# Fitting an antibody to the acidic loops of a beta-barrel

A surface crowded with carboxylates is awkward to bind. Aspartate and glutamate are well solvated, and a binder that covers them has to replace the water it removes, while also accommodating any hydrophobic side chains between them. That was the problem posed by this site on an outer membrane beta-barrel protein from Luteitalea sp.

Target sequence: MRLCFDLLRRVPLPTVAVLLAACTLLPSTAAAQASGIGVRGGVSADSLADQFYFGLHYETPELTERLTFRPNVEIGLGDDLTTAAFNFEFAYYLPIRNLPNFDVYVGGGPSVLNFNPDAEDVDSETEAGVNLLGGVLFDNGFFAELKIGAIDSPRLKFGVGYTWR

The binder was an antibody Fv, with a heavy chain (HC) and a light chain (LC).

Starting design: VH: EVKLEESGGGLVQPGGSMKLSCATSGFKSDNIVMDWVRQSPEKGLEWVAEITVPKLNYATYYAESVKGRFTISRDDSKRRVYLQMNTLRAEDTGIYYCTGSLIWFNYIHYWGQGTLVTVSA VL: DVVMTQTPLSLPVSLGNQASISCRSSQSLFSFGGRNYLHWYLQKPGQSPKLLIYKISNRLSGVPDRFSGSGSGTDFTLKISRVEAEDLGVYFCSQHRDHSVTFGSGTKLEIK

Computed backbone of the complex, before any changes:
């Protein structure tokens, strides 16, 4: 953005309009570095069920400085229960100095959960929830993440993943 | 099909003891929490005791009115749930239901037919 | 402990008419994370209770759509839009929180 403003002072008006349009179409280096599709997997636990999960996510370009939206779907298997989580989470990348190989992020957002037990004549059950999370994004695109779901019993998820950027 | 069948009820004098048994069948999972619920004309439905699942180390919980007098237990290898009732009182009279709930859902999904316990004052 | 108060205790109704049963808890049933613990059971004559509605408003599979549940906080209602003979019996509300379960006193739905 800053480079686009500096160019405004030095060029004819029609050229300025083209450059402004180009600057608005070019994502910032930080926004492009955040965007991507990825996969994730790990373990989840609470007092009621221990599961392995895997999932897919998309991380948007920055919405504002250091903030992204990261919708994801996670499928958990274990304890004779299948869990599907549709998570609508935001991630904020902390401006921490002296961390040369990784970024630290925190975040959270609403979720919709479906519980499908392996039990006779029992309907699956859908619930709304809220997740809080924190993690580490490495320069190579891998990340590790801890997530806590806020339901009657907190659900704890620990996982790793990769985002293609 | 899930079935719960209670047995062991009958007539007992105050201060006496009785052991109820519940035969369980048709469970696909060992994630079924088991409860005893009793019913009387005076008090309606009253929760009595709960025993959880292997993952929770079969933790037990009791209504305040029966704590120290009743003991719930289960033997999953025999597909049985038990309620040992000691120091029985006239107020313990009622129909005792064996019930089952999935651990993830906070409601009773399965009910037995009930067994009558009469404590004659 | 939570006390569940049902009104009325007896509800005579003509077939085809609406019935409304109230359940009030002594404490709010709101839990962290927004889960609702209030459920409704129906005990038909000579039978054990059966789950009817879970989490305030969700009908168990096979329950007719003439049954509806509503409410929040401490006040909850079960409505039957057009009572049929198969609906007769005693209705219980219940609070299920953690390992503590409390039932209402029951409402007997009977023909006027």
């Amino acid at each position: 953005m800053r480079l686009c403003f500096d160019l405004l002072r030095r060029v004819p008006l029609p050229t300025v309009a083209v450059l402004l349009a180009a600057c608005t179409l070019l994502p910032s280096t930080a926004a492009a570095q955040a965007s991507g599709i990825g996969v994730r997997g790990g373990v989840s636990a609470d007092s009621l069920a221990d599961q392995f999960y895997f999932g897919l996510h998309y991380e948007t370009p920055e919405l504002t400085e250091r903030l992204t939206f990261r919708p994801n779907v996670e499928i958990g298997l274990g304890d004779d229960l299948t869990t599907a989580a549709f998570n609508f989470e935001f991630a904020y990348y902390l401006p921490i100095r002296n961390l040369p190989n990784f970024d630290v992020y925190v975040g959270g957002g609403p979720s919709v959960l479906n519980f499908n037990p392996d039990a006779e004549d029992v309907d699956s059950e859908t619930e709304a929830g809220v997740n809080l999370l924190g993690g580490v994004l490495f320069d190579n695109g891998f990340f590790a993440e801890l997530k806590i779901g806020a339901i009657d019993s907190p659900r704890l998820k620990f996982g790793v993943g990769y985002t293609w950027r | 099909e899930v079935k719960l069948e209670e047995s062991g009820g009958g007539l007992v004098q105050p201060g006496g003891s009785m052991k109820l048994s519940c035969a369980t069948s048709g469970f696909k999972s060992d994630n079924i929490v088991m409860d005893w619920v009793r019913q009387s004309p005076e008090k309606g439905l009253e929760w009595v005791a709960e025993i959880t699942v292997p993952k929770l180390n079969y933790a037990t919980y009791y209504a305040e009115s029966v704590k120290g007098r009743f003991t719930i237990s289960r033997d999953d290898s025999k597909r049985r749930v038990y309620l040992q009732m000691n120091t029985l009182r006239a107020e313990d009279t009622g129909i005792y239901y064996c019930t089952g709930s999935l651990i993830w859902f906070n409601y009773i999904h399965y009910w037995g037919q009930g067994t009558l316990v009469t404590v004659s004052a | 402990d939570v006390v569940m108060t049902q009104t009325p205790l007896s509800l005579p109704v003509s077939l085809g008419n609406q019935a409304s049963i109230s359940c009030r808890s002594s404490q709010s049933l709101f839990s962290f994370g927004g889960r609702n613990y209030l459920h409704w059971y129906l005990q038909k004559p000579g039978q054990s209770p059966k789950l009817l509605i879970y989490k305030i408003s969700n009908r168990l599979s096979g329950v007719p759509d003439r049954f509806s549940g509503s409410g929040s906080g401490t006040d909850f209602t079960l409505k039957i839009s057009r009572v049929e003979a198969e609906d007769l019996g005693v209705y219980f509300c219940s609070q299920h929180r953690d390992h503590s379960v409390t039932f209402g006193s029951g409402t007997k739905l009977e023909i006027k």

Every structure and binding effect described here came from computation, not measurement. Residues are numbered sequentially along each chain, not by an antibody scheme. Binder residues carry HC or LC, and all others belong to the target. Each step was made on the running best and compared with it.

## 1. LC Arg35→Ile

LC Arg35→Ile was predicted to leave binding about the same. In CDR-L1, the arginine had formed a salt bridge with Glu127 and rested against Ile151 and Asp152, whereas isoleucine made no lasting contact. The ion pair apparently contributed little, perhaps because its attraction only just repaid the cost of shedding water. The starting design remained the running best.

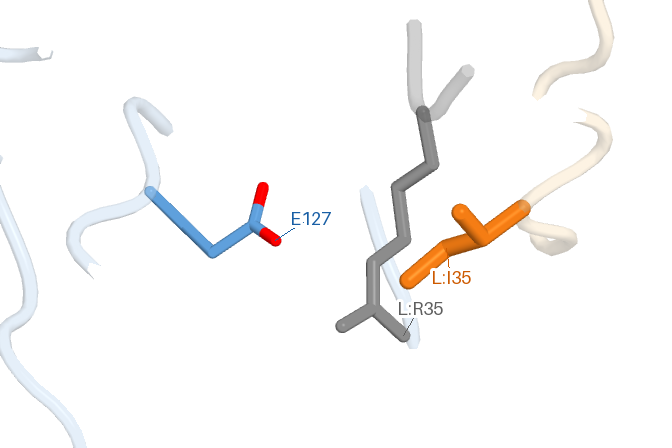
LC Arg35→Ile near target Glu127, with the old binder overlaid on the new pose, the old side chain in gray, the new one in orange and target residues in blue. Dashes in these pictures mark polar contacts in a single prediction; a bond that most other predictions lack is treated as absent in the text.

## 2. LC Arg35→Leu

The calculation was indifferent to LC Arg35→Leu. Leucine kept the packing against Glu127, Ile151 and Asp152 but could not form the salt bridge, and HC Ser29 lost its hydrogen bond to Asp80. This again suggested that the charge was dispensable here. The mutation was not kept.

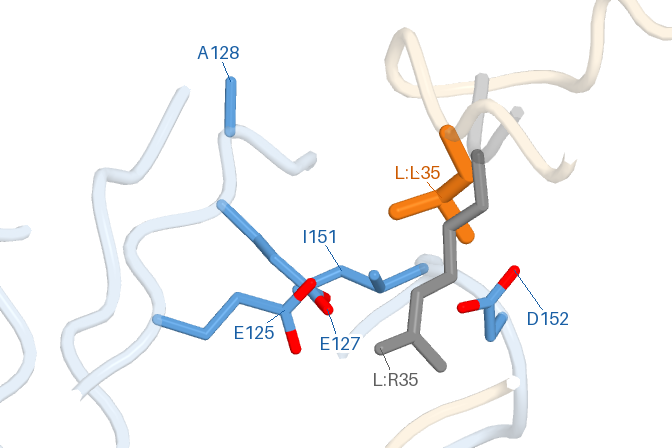
LC Arg35→Leu beside target Glu127, Ile151 and Asp152.

## 3. LC Arg35→Asn + LC Tyr37→Arg

Together, LC Arg35→Asn + LC Tyr37→Arg had no clear effect on predicted binding. Asparagine replaced the salt bridge to Glu127 with a hydrogen bond. LC Tyr37, also in CDR-L1, had hydrogen-bonded to Asp152, which the new arginine only grazed. Placing a cation near an acid had not produced an ion pair, and neither mutation was carried forward.

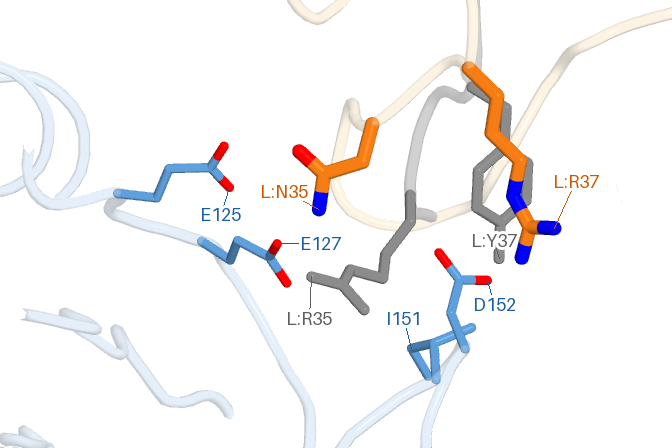
LC Arg35→Asn + LC Tyr37→Arg near target Glu127, Ile151 and Asp152.

## 4. HC Lys28→Glu

HC Lys28→Glu was neither favored nor disfavored by the calculation. The CDR-H1 lysine had lain against Glu120 without a salt bridge, and glutamate made no stable contact. HC Ser29 let go of Asp80 and HC Glu1 of Glu120, while HC Lys55 gained a hydrogen bond to the Asp46 backbone. The charge reversal may have been tolerated because the side chain could stay in solvent. It was not adopted.

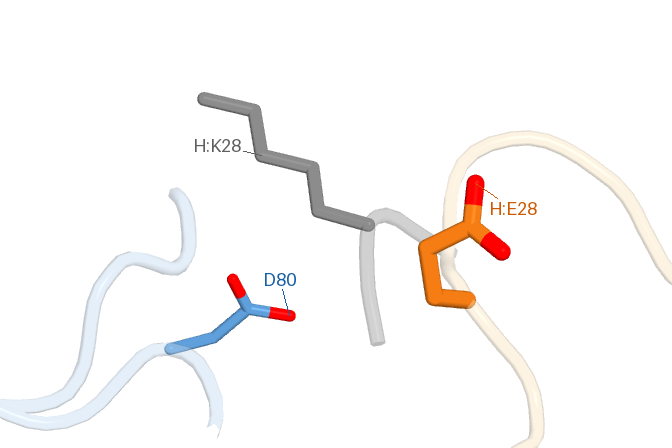
HC Lys28→Glu near target Asp80, with the old binder overlaid on the new pose.

## 5. HC Tyr107→Lys

HC Tyr107→Lys was predicted to improve binding greatly. The CDR-H3 tyrosine had only brushed Glu125, a strand residue, but lysine formed a salt bridge with it. A flexible chain ending in a positive charge probably suited this carboxylate much better than a bulky neutral ring.

Elsewhere, hydrogen bonds from HC Glu1 to Glu120 and from HC Ser29 to Asp80 disappeared, as did a close approach between the like charges of HC Asp30 and Asp80. This design became the running best.

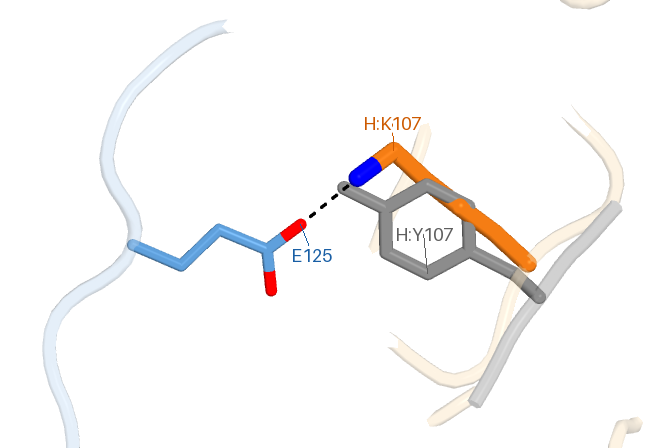
HC Tyr107→Lys beside target Glu125.

## 6. HC Lys107→Tyr + LC Arg35→Lys

The combination HC Lys107→Tyr + LC Arg35→Lys was strongly disfavored by the calculation. The restored tyrosine gave up the Glu125 salt bridge and merely skimmed the target. In the running best, LC Arg35 had paired with Glu127 and Asp152 and hydrogen-bonded to the Ala128 backbone, whereas lysine hardly reached Asp152 and Ser153.

Undoing step 5 probably explained much of the loss, although the light-chain mutation was never tested alone. Both were discarded.

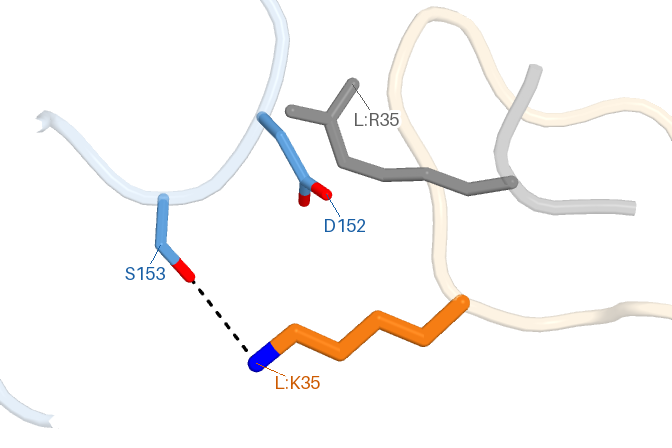
LC Arg35→Lys near target Asp152 and Ser153, with the old binder overlaid on the new pose.

## 7. HC Tyr110→Phe

Predicted binding scarcely changed with HC Tyr110→Phe. This CDR-H3 tyrosine had made only glancing contact with Glu120 and Val122 in the running best, and phenylalanine just reached Val122. LC Ser61 gained a backbone hydrogen bond to Asp123, while HC Leu56 left Ser47. The hydroxyl seemed to matter little, and the running best stood.

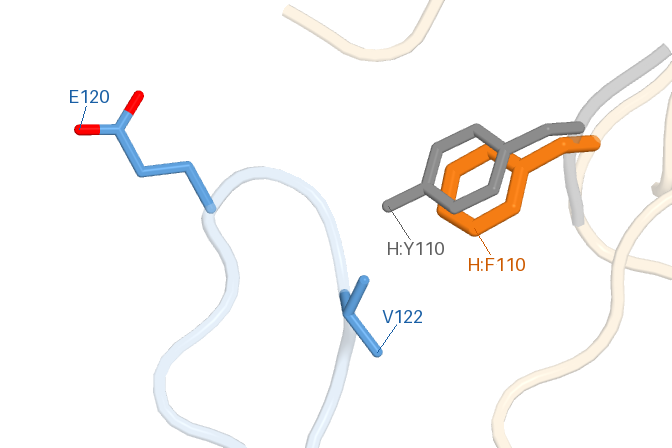
HC Tyr110→Phe near target Glu120 and Val122.

## 8. HC Phe105→Asp

HC Phe105→Asp was predicted to destabilize the complex severely. The CDR-H3 phenylalanine had nestled against Phe115, Pro117, Val122 and Glu125, a largely hydrophobic patch. The mutant could not be placed on the target reliably, so its contacts were unknown. Plausibly, aspartate both removed a broad nonpolar surface and brought a negative charge toward Glu125. The phenylalanine stayed.

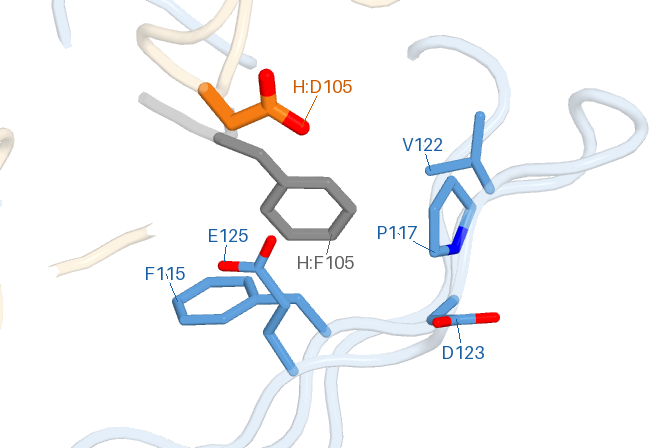
HC Phe105→Asp with target Phe115, Pro117, Val122 and Glu125.

## 9. LC Phe32→Leu

With LC Phe32→Leu, the complex was predicted to be about as stable as before. The CDR-L1 ring had leaned on Ile151, which leucine only just reached. The binder also shifted, giving LC Lys55 a salt bridge with Glu127 and separating HC His109 from Val122. These changes may have offset one another, or the ring may have contributed little. The mutation was set aside.

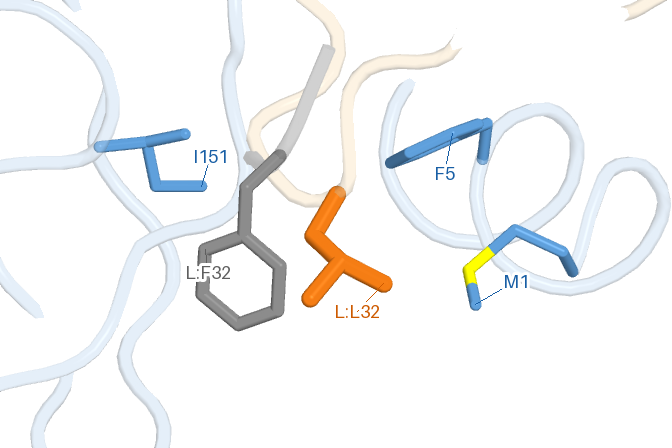
LC Phe32→Leu near target Met1, Phe5 and Ile151, with the old binder overlaid on the new pose.

## 10. HC Tyr110→Asn

The calculation favored HC Tyr110→Asn. Tyrosine had been at the fringe of Glu120 and Val122, and asparagine made no persistent contact at all, but the binder settled into a different position. HC Lys28 now packed against Ala119, and the backbones of HC Lys28 and HC Ser29 hydrogen-bonded to Glu120. In exchange, HC Leu56 left Ser47 and HC His109 lost its hydrogen bond to the Asp121 backbone.

Since phenylalanine had made no difference, removing the ring may have been what let CDR-H1 close on this loop. The design became the new running best.

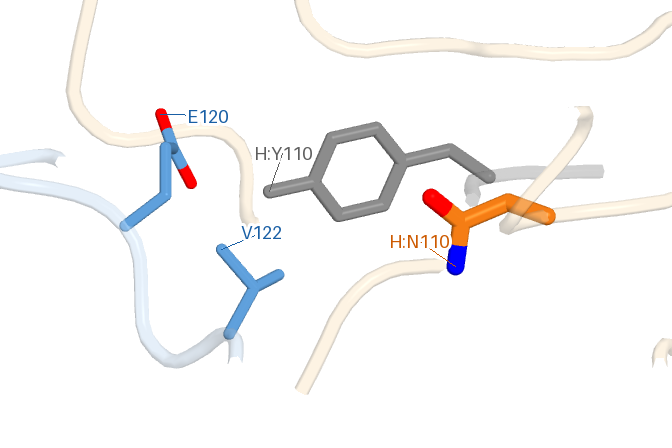
HC Tyr110→Asn near target Glu120 and Val122.

## 11. HC Trp104→Tyr + HC Phe105→Tyr

HC Trp104→Tyr + HC Phe105→Tyr was predicted to impair binding sharply. The CDR-H3 tryptophan had hydrogen-bonded to the Leu48 backbone and packed against Leu48, Asp80, Leu81 and Pro117, while its neighbor covered Phe115, Pro117 and Glu125. No dependable binding arrangement emerged for the double mutant.

Tyrosine is smaller than tryptophan and more polar than phenylalanine, so either mutation could have spoiled the fit. Aromatic character alone was apparently not enough, and the pair was rejected.

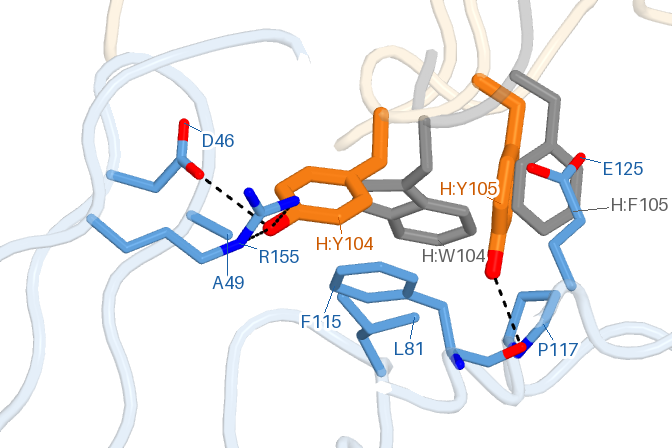
HC Trp104→Tyr + HC Phe105→Tyr with target Ala49, Leu81, Phe115, Pro117 and Glu125.

## 12. LC Phe32→Ser

LC Phe32→Ser made no appreciable difference to predicted binding. The packing on Ile151 vanished, and the small polar serine found nothing to replace it. Alongside the leucine result, this suggested that the ring's contact was peripheral. The running best was unchanged.

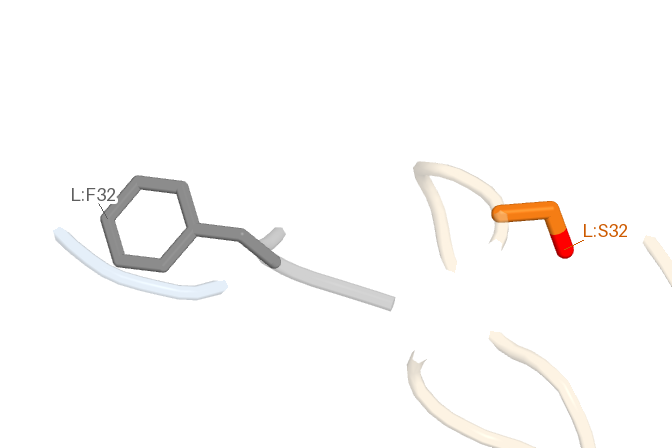
LC Phe32→Ser with the old binder overlaid on the new pose and no target residue near enough to be drawn.

## 13. HC Phe105→Leu

A large predicted loss of binding followed HC Phe105→Leu. Leucine still touched Glu125 but no longer reached Phe115 or Pro117. In CDR-H1, HC Ser29 lost a hydrogen bond to Glu120, and HC Ile32 lost its packing there.

Leucine is hydrophobic and uncharged, so the patch seemed to need the reach and flat face of a phenyl ring as well. That reading also fitted the aspartate result. The mutation was dropped.

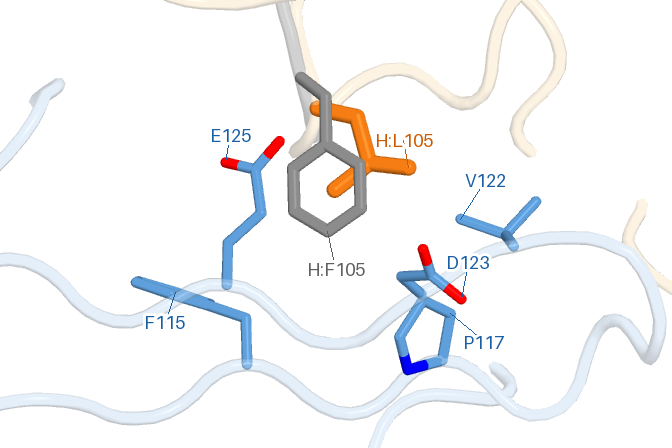
HC Phe105→Leu with target Phe115, Pro117, Val122 and Glu125.

## 14. HC Phe27→Ile

HC Phe27→Ile was predicted to destabilize the complex. The direct contacts explained little, since phenylalanine had only brushed Glu120 and isoleucine did the same to Ala119. However, the CDR-H1 contacts gained in step 10 were lost, and HC Lys28 formed a salt bridge with Asp80 instead. The ring may have supported the loop shape that presented its backbone to Glu120. It was retained.

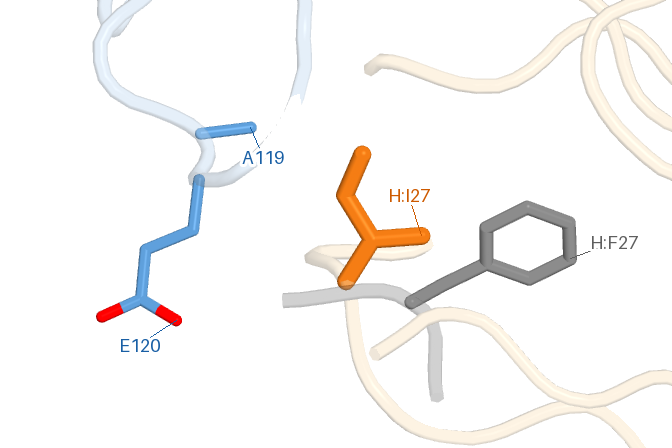
HC Phe27→Ile near target Ala119 and Glu120.

## 15. HC Gly26→Ala + LC Arg35→Met

The calculation disfavored HC Gly26→Ala + LC Arg35→Met. The CDR-H1 glycine had lightly touched Glu120, and alanine made no lasting contact. LC Arg35 had by now been lying against Leu48, whereas methionine packed against Glu127 and Asp152. Once more, HC Lys28 traded Ala119 for Asp80, and the CDR-H1 backbone hydrogen bonds to Glu120 were lost.

Glycine permits backbone angles that alanine resists, making it a plausible culprit, but neither mutation was isolated. Neither was kept.

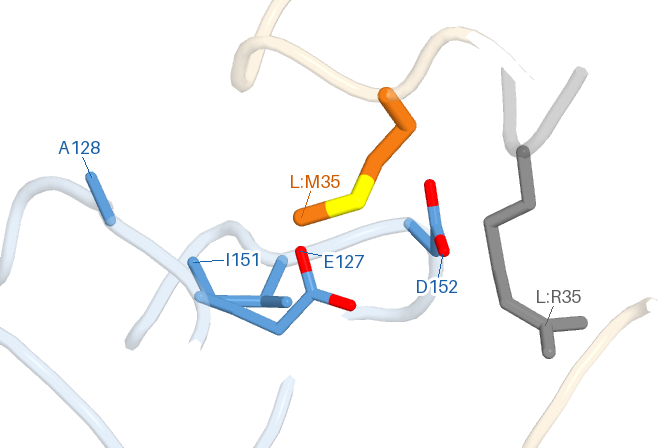
LC Arg35→Met near target Glu127, Ile151 and Asp152, with the old binder overlaid on the new pose.

## 16. HC Ser101→Arg + LC Leu60→His

HC Ser101→Arg + LC Leu60→His was predicted to stabilize the complex. Neither serine nor arginine at HC 101, in CDR-H3, held a contact with the target. In CDR-L2, histidine came just within reach of Asp123, where leucine had made no lasting contact. Elsewhere, HC Phe27 packed against Glu120, and HC Lys107 added packing on Glu125 and a hydrogen bond to the Asp123 backbone.

Extra positive charge or subtle loop adjustments might have helped, but the contacts could not assign the credit. Both mutations entered the running best.

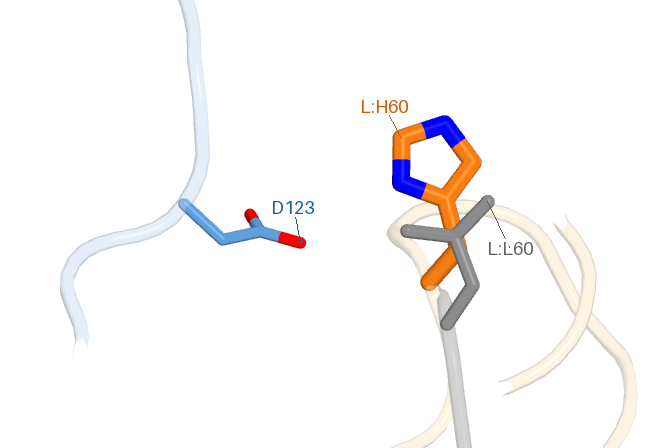
LC Leu60→His near target Asp123.

## 17. HC Lys55→Ala

HC Lys55→Ala was predicted to impair binding. The CDR-H2 lysine had formed a salt bridge with Asp79 and a hydrogen bond to the Leu48 backbone, and alanine was too short to replace either. HC Asp30 moved away from the like charge of Asp80, but any relief was evidently insufficient. The lysine probably secured this side of the interface, and it stayed.

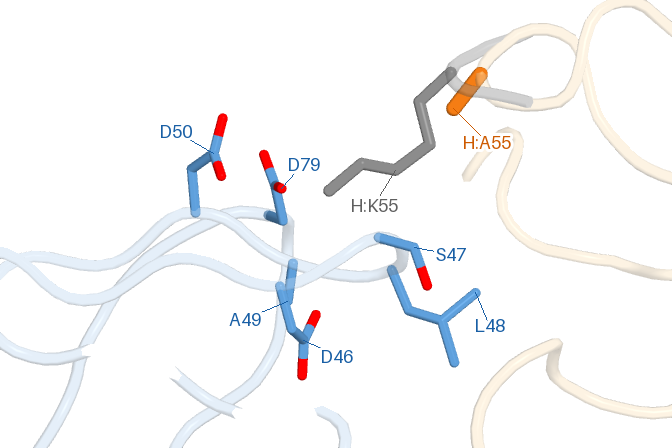
HC Lys55→Ala with target Leu48, Asp50 and Asp79.

## The resulting design

The best design overall came from step 16 and carried HC Ser101→Arg + HC Tyr107→Lys + HC Tyr110→Asn + LC Leu60→His. It was predicted to bind far better than the starting design, with a confidently modelled interface.

Final design: VH: EVKLEESGGGLVQPGGSMKLSCATSGFKSDNIVMDWVRQSPEKGLEWVAEITVPKLNYATYYAESVKGRFTISRDDSKRRVYLQMNTLRAEDTGIYYCTGRLIWFNKIHNWGQGTLVTVSA VL: DVVMTQTPLSLPVSLGNQASISCRSSQSLFSFGGRNYLHWYLQKPGQSPKLLIYKISNRHSGVPDRFSGSGSGTDFTLKISRVEAEDLGVYFCSQHRDHSVTFGSGTKLEIK

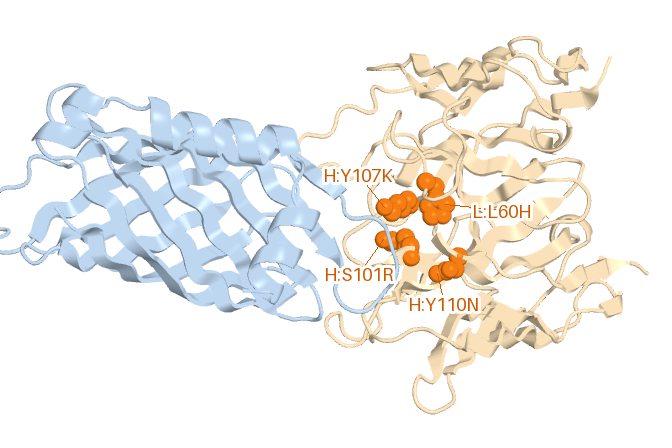
The final complex, with the target in pale blue, the binder in pale orange and side chains that differ from the start as orange spheres.

## What this target wants

The predictions favored an aromatic center in CDR-H3, with HC Trp104 over Leu48, Leu81 and Pro117, and HC Phe105 over Phe115, Pro117 and Val122. Around it they favored well-placed lysines, HC Lys107 at Glu125 and HC Lys55 at Asp79. Charge was not equally useful everywhere: LC Arg35 was replaceable in the starting design, and the ring of LC Phe32 also proved optional.

Near Glu120, the calculation preferred a small polar asparagine to an aromatic at HC 110, with HC Phe27 intact and the CDR-H1 backbone hydrogen-bonded to the target. HC Arg101 and LC His60 were supported only as a pair. The changes to avoid, on these predictions, were shrinking or charging HC Phe105, replacing both central aromatics with tyrosine, removing either of those lysines, and pulling CDR-H1 away from Glu120.